# Redesigning a nanobody against an Acinetobacter diguanylate cyclase

Target, diguanylate cyclase from Acinetobacter (possibly a single domain): MANQSSLAVYMIDVDYFKNYNDYYGHLKGDYILKTLVQTIQQILPENGFLARYGGEEFAVLLADISWQEAKAFAEQLCEVIRQLNLEHANRGDDKTWISIGVGAAIMDAEHIYKNVDRLLKTADQQLYQAKILHDSACIK

Starting nanobody, numbered sequentially along the chain: QVQLQESGGGLVQAGGSLRLSCAASGSVVSTSIVTWYRQAPGKQREWVATMFSSGSTAYASSVEGRFTLSRDNAKNTVYLQMNSLKPEDTAVYYCNLYIRGTQYWGQGTQVTVSS

In silico complex, binder last:
Amino acid sequence: MANQSSLAVYMIDVDYFKNYNDYYGHLKGDYILKTLVQTIQQILPENGFLARYGGEEFAVLLADISWQEAKAFAEQLCEVIRQLNLEHANRGDDKTWISIGVGAAIMDAEHIYKNVDRLLKTADQQLYQAKILHDSACIK
Amino acid sequence: QVQLQESGGGLVQAGGSLRLSCAASGSVVSTSIVTWYRQAPGKQREWVATMFSSGSTAYASSVEGRFTLSRDNAKNTVYLQMNSLKPEDTAVYYCNLYIRGTQYWGQGTQVTVSS
Repeated sequence: MANQSSLAVYMIDVDYFKNYNDYYGHLKGDYILKTLVQTIQQILPENGFLARYGGEEFAVLLADISWQEAKAFAEQLCEVIRQLNLEHANRGDDKTWISIGVGAAIMDAEHIYKNVDRLLKTADQQLYQAKILHDSACIK
Repeated sequence: QVQLQESGGGLVQAGGSLRLSCAASGSVVSTSIVTWYRQAPGKQREWVATMFSSGSTAYASSVEGRFTLSRDNAKNTVYLQMNSLKPEDTAVYYCNLYIRGTQYWGQGTQVTVSS
């Protein structure tokens, strides 16, 4: 089996989360993060892993996934959080609900990385772009 | 509780077409993520296509250009139009509906493509 494995990494961050904590307090912010974890776990494929990366960021790792499916999953992450309709009254824009940015990268036969740290860095760069757009996913 | 019923499977010759239906109880399809999966005997279940609540769609590369998702909100049904069928498409096809933190699965419908 040539080129039998792939690994997609998703870096996830809440849009305007500092603004949320400033308005609602950190205990309420922690509740939001817990709710996001529970929601993401519900859609996580059997071979997927969800981990807290840093104090306020999440990472999802999916193995054995195609580029097209990896892209669809990044969009699904944004939609399942959007569906929660959780109030965020202190955004920096004209919206009033919790949303996330998703930055993703896939390592496969066509996307070669030296190690997982380089893959994570690429996903983080994609997250930076997604956070500018808000309620969006960027994948490379 | 949402109930899902898949239908439209059957036996078809290679090159033929089938239209699968995933009918949901209640008016939930327009606000849901609907995904088709398939599983051939002895193989892992694989993703086929997803329709998001916006109506945008995504397809596995093995089916893109041949399969098309659509929905009828009045009938609360999502369709998978399968054209140019190949023996490799033989599988049980499952519909999954996600809404508001919950996933619902149908029982599956068999598609068999003969050469």

Every structure and effect described here is a prediction, and none rests on a binding measurement.

## Thr31Asp/Phe52Asp/Tyr59Ser/Gly101Ser

Thr31Asp/Phe52Asp/Tyr59Ser/Gly101Ser is expected to reduce affinity sharply relative to the starting nanobody, which remains the reference. The design has no reliable pose. In the reference, CDR2 residue Phe52 lies against the target's Ala72, Glu75, Gln76 and Glu79, so aspartate would put negative charge beside acidic side chains. Repulsion is plausible, but the other replacements also touch the interface: Thr31 and Gly101 make backbone hydrogen bonds to target Gln83 and Gln42, and Tyr59 grazes target Gln68.

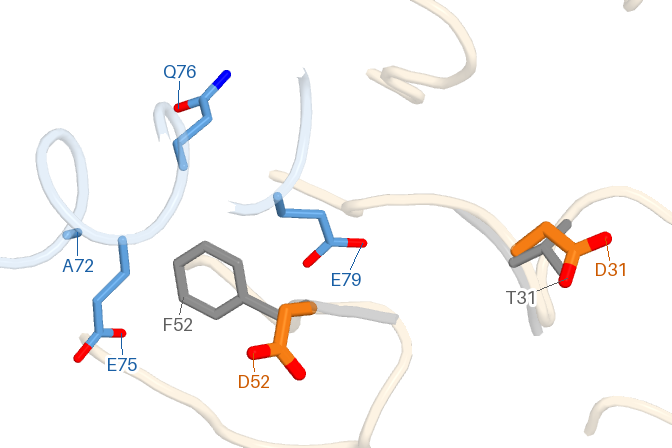
Phe52Asp and Thr31Asp overlaid on the reference pose near Ala72, Glu75, Gln76 and Glu79, with old side chains gray, new ones orange and target residues blue. These views use one predicted model apiece and draw its polar contacts as dashes; only those that persist from model to model count as bonds in the text.

## Ser32Phe/Gly101Asn

With Ser32Phe/Gly101Asn, predicted affinity falls steeply and the placement becomes uncertain. Ser32 in CDR1 only brushes the target's Glu79 and Gln83, and a phenyl ring may not fit there. Asparagine could also disturb the CDR3 backbone where Gly101 bonds to target Gln42.

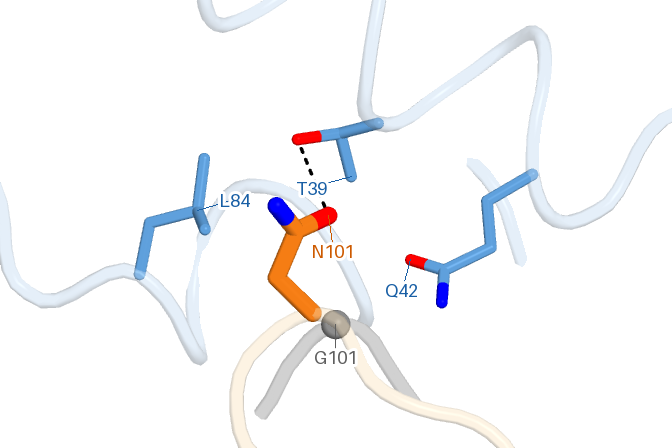
Gly101Asn near target Thr39, Gln42 and Leu84.

## Ser32Asn/Phe52Met

Ser32Asn/Phe52Met is also expected to weaken binding greatly, with no dependable pose. Methionine stays hydrophobic but substitutes a flexible chain for the ring lying along the target's Ala72 to Glu79 stretch, while asparagine enlarges a marginal contact. Either could be responsible.

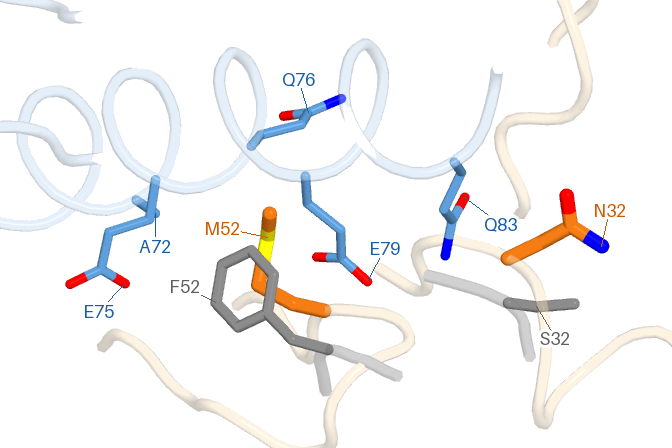
Phe52Met and Ser32Asn with target Ala72, Glu75, Gln76, Glu79 and Gln83.

## Ser56Arg/Tyr98Phe/Gly101Pro

For Ser56Arg/Tyr98Phe/Gly101Pro, a large loss of affinity is expected. The design cannot be placed confidently. Ser56 has no stable target contact to lose, while CDR3 residue Tyr98 rests on the target's Ile43, Val80 and Gln83 and sheds only its hydroxyl. Proline is the most drastic change, since it restricts the backbone and removes the amide hydrogen at a position that bonds to target Gln42.

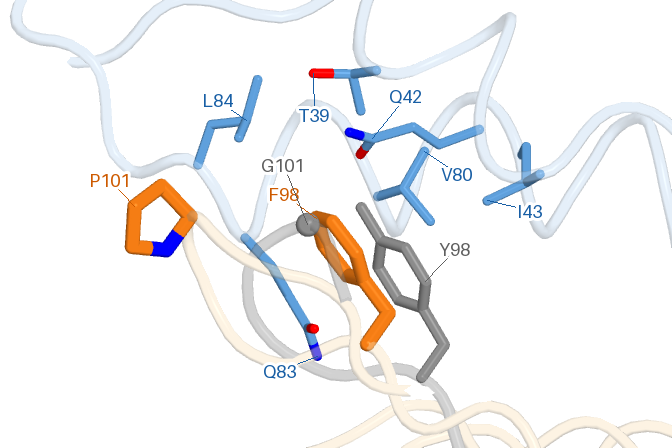
Tyr98Phe and Gly101Pro with target Thr39, Gln42, Ile43, Val80, Gln83 and Leu84.

## Ser32Ala/Ile33Tyr/Ser53Asn

Ser32Ala/Ile33Tyr/Ser53Asn is expected to reduce affinity severely and yields no trustworthy pose. All these positions meet the target's Glu79: Ser32 lightly, Ile33 through packing, and Ser53 through backbone and side-chain hydrogen bonds. The larger tyrosine and asparagine may crowd that arrangement.

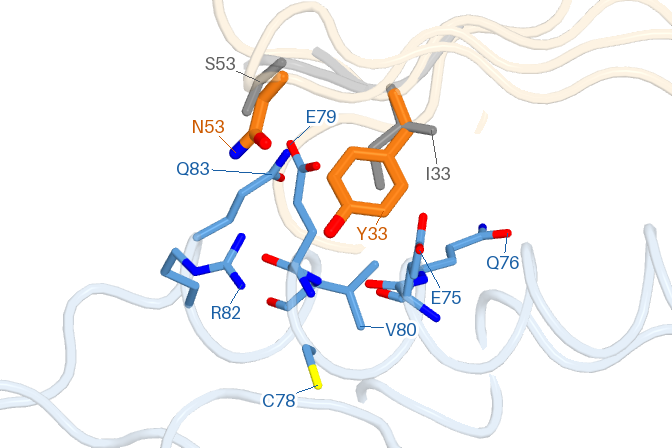
Ile33Tyr and Ser53Asn overlaid on the reference pose around target Gln76, Glu79 and Gln83.

## Thr31Ile/Ile33Leu/Tyr98Phe/Arg100Tyr

Thr31Ile/Ile33Leu/Tyr98Phe/Arg100Tyr is expected to enhance affinity, and this design becomes the reference. Leu33 keeps the packing on target Glu79 and extends it to Gln76, which now also hydrogen-bonds to the nanobody's Thr50. Phe98 stays on target Ile43 and Val80 and trades Gln83 for Thr39, a fairly nonpolar setting that should suit a ring without a hydroxyl. The nanobody's Gln103 also settles against Ile43.

These gains apparently outweigh the loss of the backbone bonds from positions 31 and 100 to target Gln83. No single replacement can take the credit, but the presence of Phe98 here suggests that its partners caused the earlier loss with Ser56Arg/Tyr98Phe/Gly101Pro.

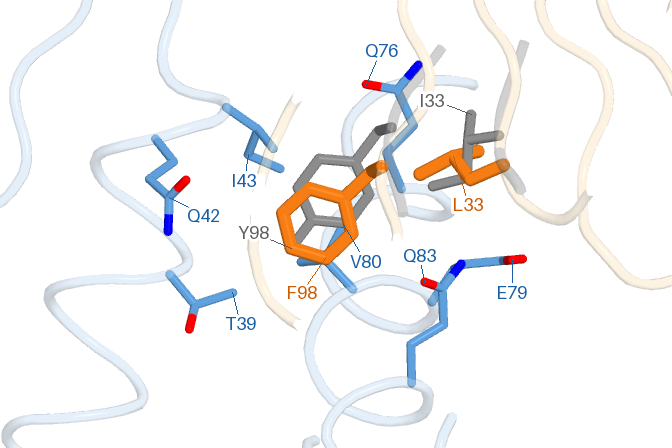
Tyr98Phe and Ile33Leu with target Thr39, Ile43, Gln76, Glu79 and Val80.

## Leu33Phe/Thr50Ala/Thr102Leu

Predicted affinity drops far below the new reference with Leu33Phe/Thr50Ala/Thr102Leu, and the pose is unresolved. Alanine cannot make Thr50's hydrogen bond to target Gln76, and phenylalanine may be too bulky where Leu33 meets Gln76 and Glu79. Thr102 has only slight contact with target Gln42.

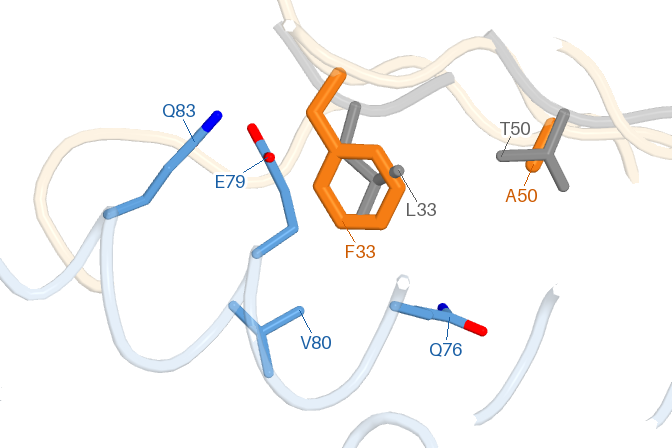
Leu33Phe and Thr50Ala with target Gln76, Glu79, Val80 and Gln83.

## Leu33Ile/Gly101Asp

Leu33Ile/Gly101Asp is expected to reduce affinity markedly. No reliable pose emerges. Isoleucine branches closer to the backbone than leucine and, in the starting nanobody, packs on target Glu79 without reaching Gln76. Aspartate meanwhile adds bulk and charge where the nanobody's backbone approaches target Gln42.

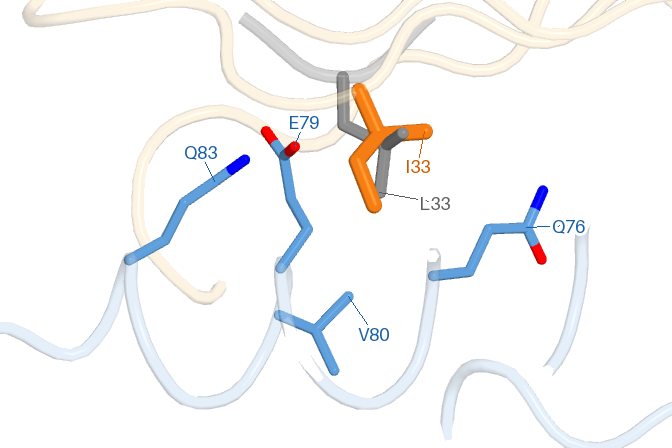
Leu33Ile overlaid on the reference pose beside target Gln76, Glu79, Val80 and Gln83.

## Tyr59Pro/Phe98Tyr

From Tyr59Pro/Phe98Tyr comes a large predicted loss of affinity, again without a credible pose. Tyr59 hardly meets the target, but proline could distort the strand leaving CDR2. Tyr98 returns a hydroxyl to the ring facing target Thr39, Ile43 and Val80, although the starting nanobody shows that tyrosine can be accommodated.

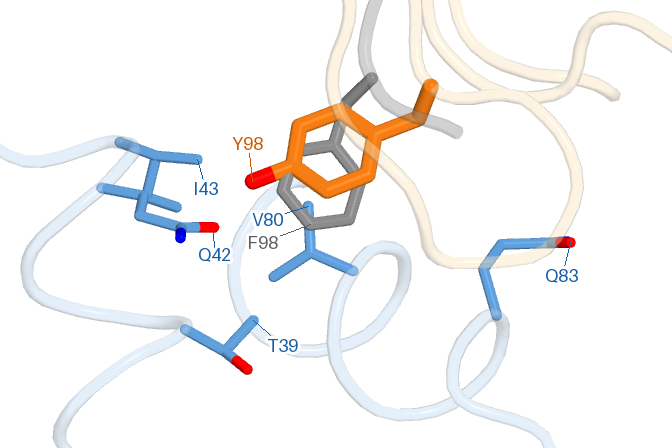
Phe98Tyr with target Thr39, Gln42, Ile43, Val80 and Gln83.

## Val29Ile/Ser32Ala/Ala58Tyr

With Val29Ile/Ser32Ala/Ala58Tyr, affinity is expected to rise, making this design the reference. In CDR2, Ala58 only grazes the target's Ala72, whereas Tyr58 lies across Lys71, Ala72 and Glu75. Tyrosine suits such a surface because its ring can cover alanine and the carbon stems of charged residues while its hydroxyl tolerates water.

This is the likeliest source of the gain, since position 29 still lacks stable contact and position 32 remains marginal. Elsewhere, Ile31 recovers the backbone bond to target Gln83, Phe98 reaches target Gln42, and Gln103 leaves target Ile43.

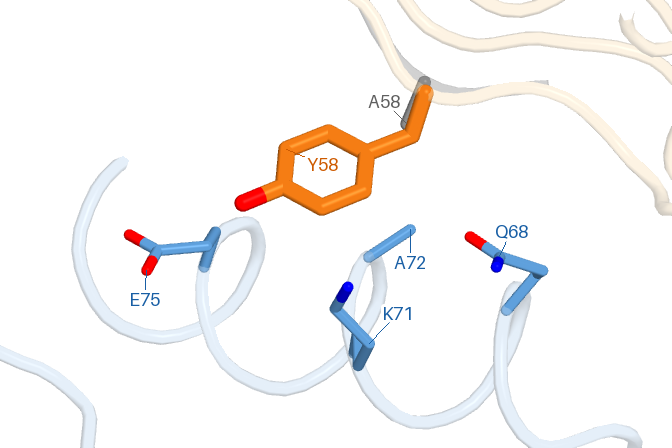
Ala58Tyr with target Gln68, Lys71, Ala72 and Glu75.

## Leu33His/Phe98Trp/Ile99Leu

Leu33His/Phe98Trp/Ile99Leu is expected to reduce affinity substantially. His33 keeps the packing on target Gln76 and Glu79 and adds hydrogen bonds to both, but the pose shifts and Thr50 loses its bond to Gln76. Trp98 retains target Gln42, Ile43 and Val80 while losing Thr39, and position 99 still just brushes target Gln83. New hydrogen bonds may not repay the cost of burying a polar group or displacing a good fit.

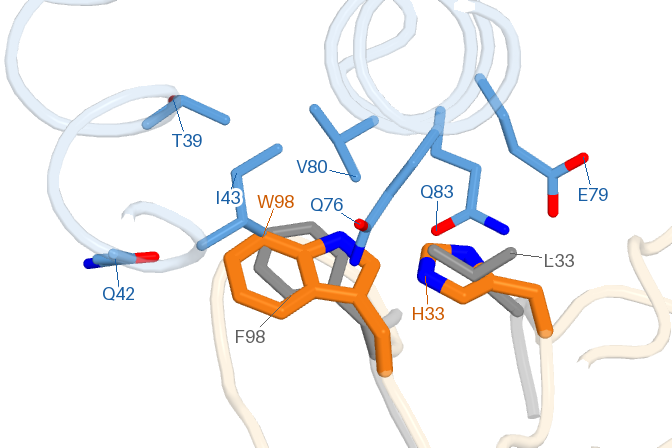
Phe98Trp and Leu33His with target Thr39, Gln42, Ile43, Gln76, Glu79 and Val80.

## Leu33Ile/Tyr100Arg

Restoring the starting residues with Leu33Ile/Tyr100Arg is expected to lower affinity greatly. Arg100 regains a backbone bond to target Gln83, which Tyr100 only skims. However, Ile33 packs on target Glu79 alone, Thr50's bond to target Gln76 disappears, and Phe98 loses target Thr39. The pattern suggests that leucine helps seat the nanobody against Gln76, though Tyr100 may contribute too.

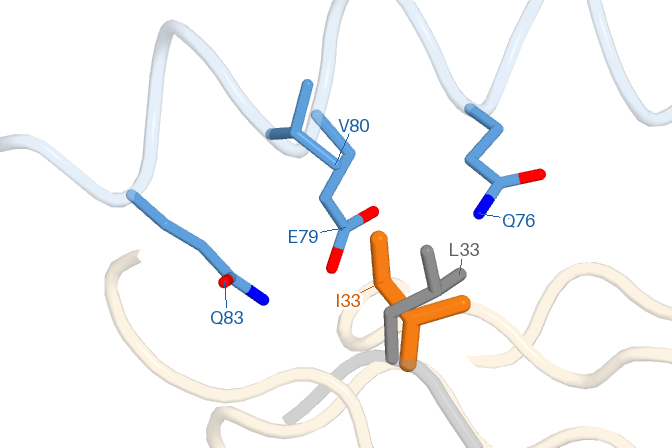
Leu33Ile with target Gln76, Glu79, Val80 and Gln83.

## Phe52Leu/Ile99Val

Phe52Leu/Ile99Val is expected to enhance affinity and is carried forward as the reference. Leu52 keeps only target Glu75 from the broad patch under Phe52, and Val99 touches target Gln83 as lightly as Ile99 does. These contacts do not explain the gain. Smaller side chains may let other residues settle closer: Thr50 now packs on target Gln76, and Phe98 adds packing and a backbone bond to Gln83.

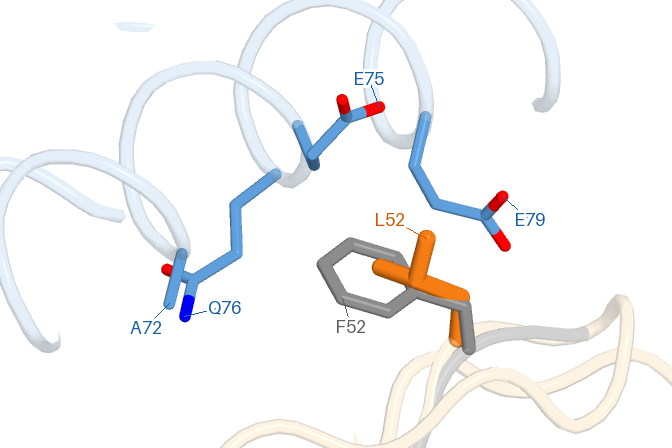
Phe52Leu with target Ala72, Glu75, Gln76 and Glu79.

## Leu33Ile/Tyr58Ala/Phe98Tyr/Val99Ile

Leu33Ile/Tyr58Ala/Phe98Tyr/Val99Ile brings a steep decline in expected affinity and no dependable pose. The reversions remove the ring covering target Lys71, Ala72 and Glu75, reshape the contact with Gln76 and Glu79, and put a hydroxyl back near Ile43 and Val80. Position 99 is peripheral, but the individual costs cannot be separated.

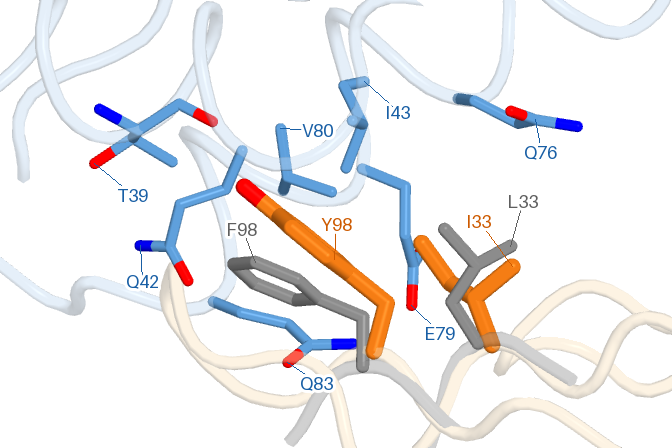
Phe98Tyr and Leu33Ile overlaid on the reference pose near target Ile43, Gln76, Glu79 and Val80.

## Thr50Ile/Phe98Tyr

With Thr50Ile/Phe98Tyr, much weaker binding is expected and the placement is unreliable. Isoleucine shares threonine's branching but lacks the hydroxyl that bonds to target Gln76, while tyrosine adds one near the target's hydrophobic Ile43 and Val80. Both changes plausibly mismatch the local polarity.

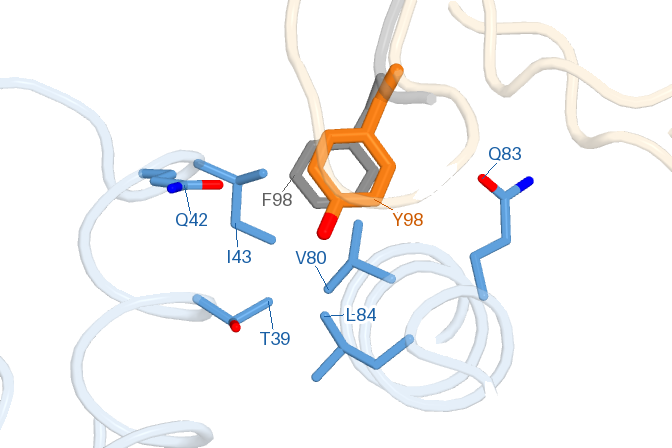
Phe98Tyr with target Thr39, Gln42, Ile43, Val80, Gln83 and Leu84.

## Ile31Leu/Ser53Gly/Tyr59His/Phe98Leu

Ile31Leu/Ser53Gly/Tyr59His/Phe98Leu is expected to reduce affinity heavily, so the reference stands. No confident placement is found. Glycine removes Ser53's side-chain bond to target Glu79, and leucine probably covers less of the target's Thr39, Ile43 and Val80 than Phe98 does. The effects at position 31, whose backbone bonds to target Gln83, and at the marginal position 59 are unclear.

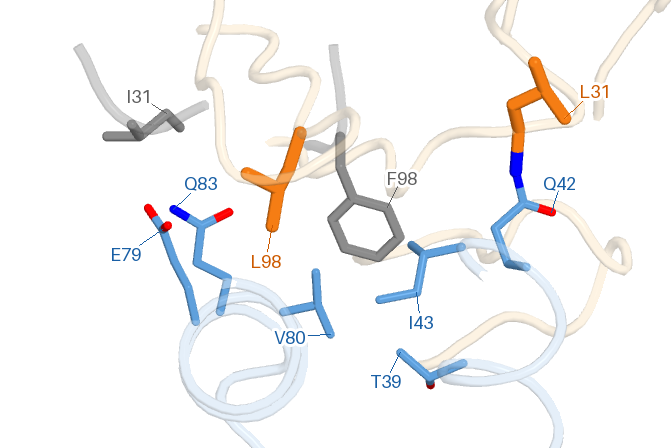
Phe98Leu and Ile31Leu with target Thr39, Gln42, Ile43, Glu79, Val80 and Gln83.

## The resulting nanobody

The best design carries Val29Ile/Thr31Ile/Ser32Ala/Ile33Leu/Phe52Leu/Ala58Tyr/Tyr98Phe/Ile99Val/Arg100Tyr. It has a confidently modelled interface and is expected to bind far more strongly than the starting nanobody.

Final sequence: QVQLQESGGGLVQAGGSLRLSCAASGSVISIALVTWYRQAPGKQREWVATMLSSGSTYYASSVEGRFTLSRDNAKNTVYLQMNSLKPEDTAVYYCNLFVYGTQYWGQGTQVTVSS

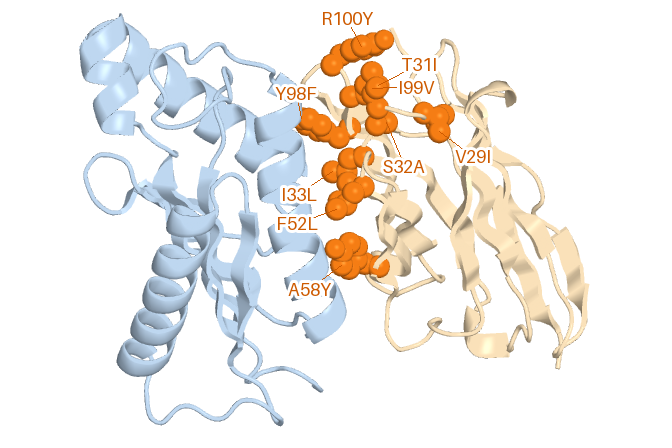
The final complex, with the target pale blue, the nanobody pale orange and side chains that differ from the start as orange spheres.

## What the predictions favor

On this helical surface, the predictions favor nanobody Phe98 over the target's Thr39, Ile43 and Val80, and Leu33 against its Gln76 and Glu79. They favor Tyr58 across target Lys71, Ala72 and Glu75, with a compact Leu52 nearby and framework Trp47, never varied, on target Gln68, Glu69 and Ala72.

The preferred polar partners are small: Thr50 for target Gln76 and Ser53 for target Glu79. Gly101, Thr102 and Gln103 hydrogen-bond to target Gln42, and the backbones of Ile31 and Phe98 to target Gln83.

Because replacements always come in groups, the warnings are provisional. The predictions argue against replacing Thr50, Ser53, Tyr59 or Gly101, enlarging position 32, placing an acid at 52, or exchanging Leu33 or Phe98, even for close chemical relatives.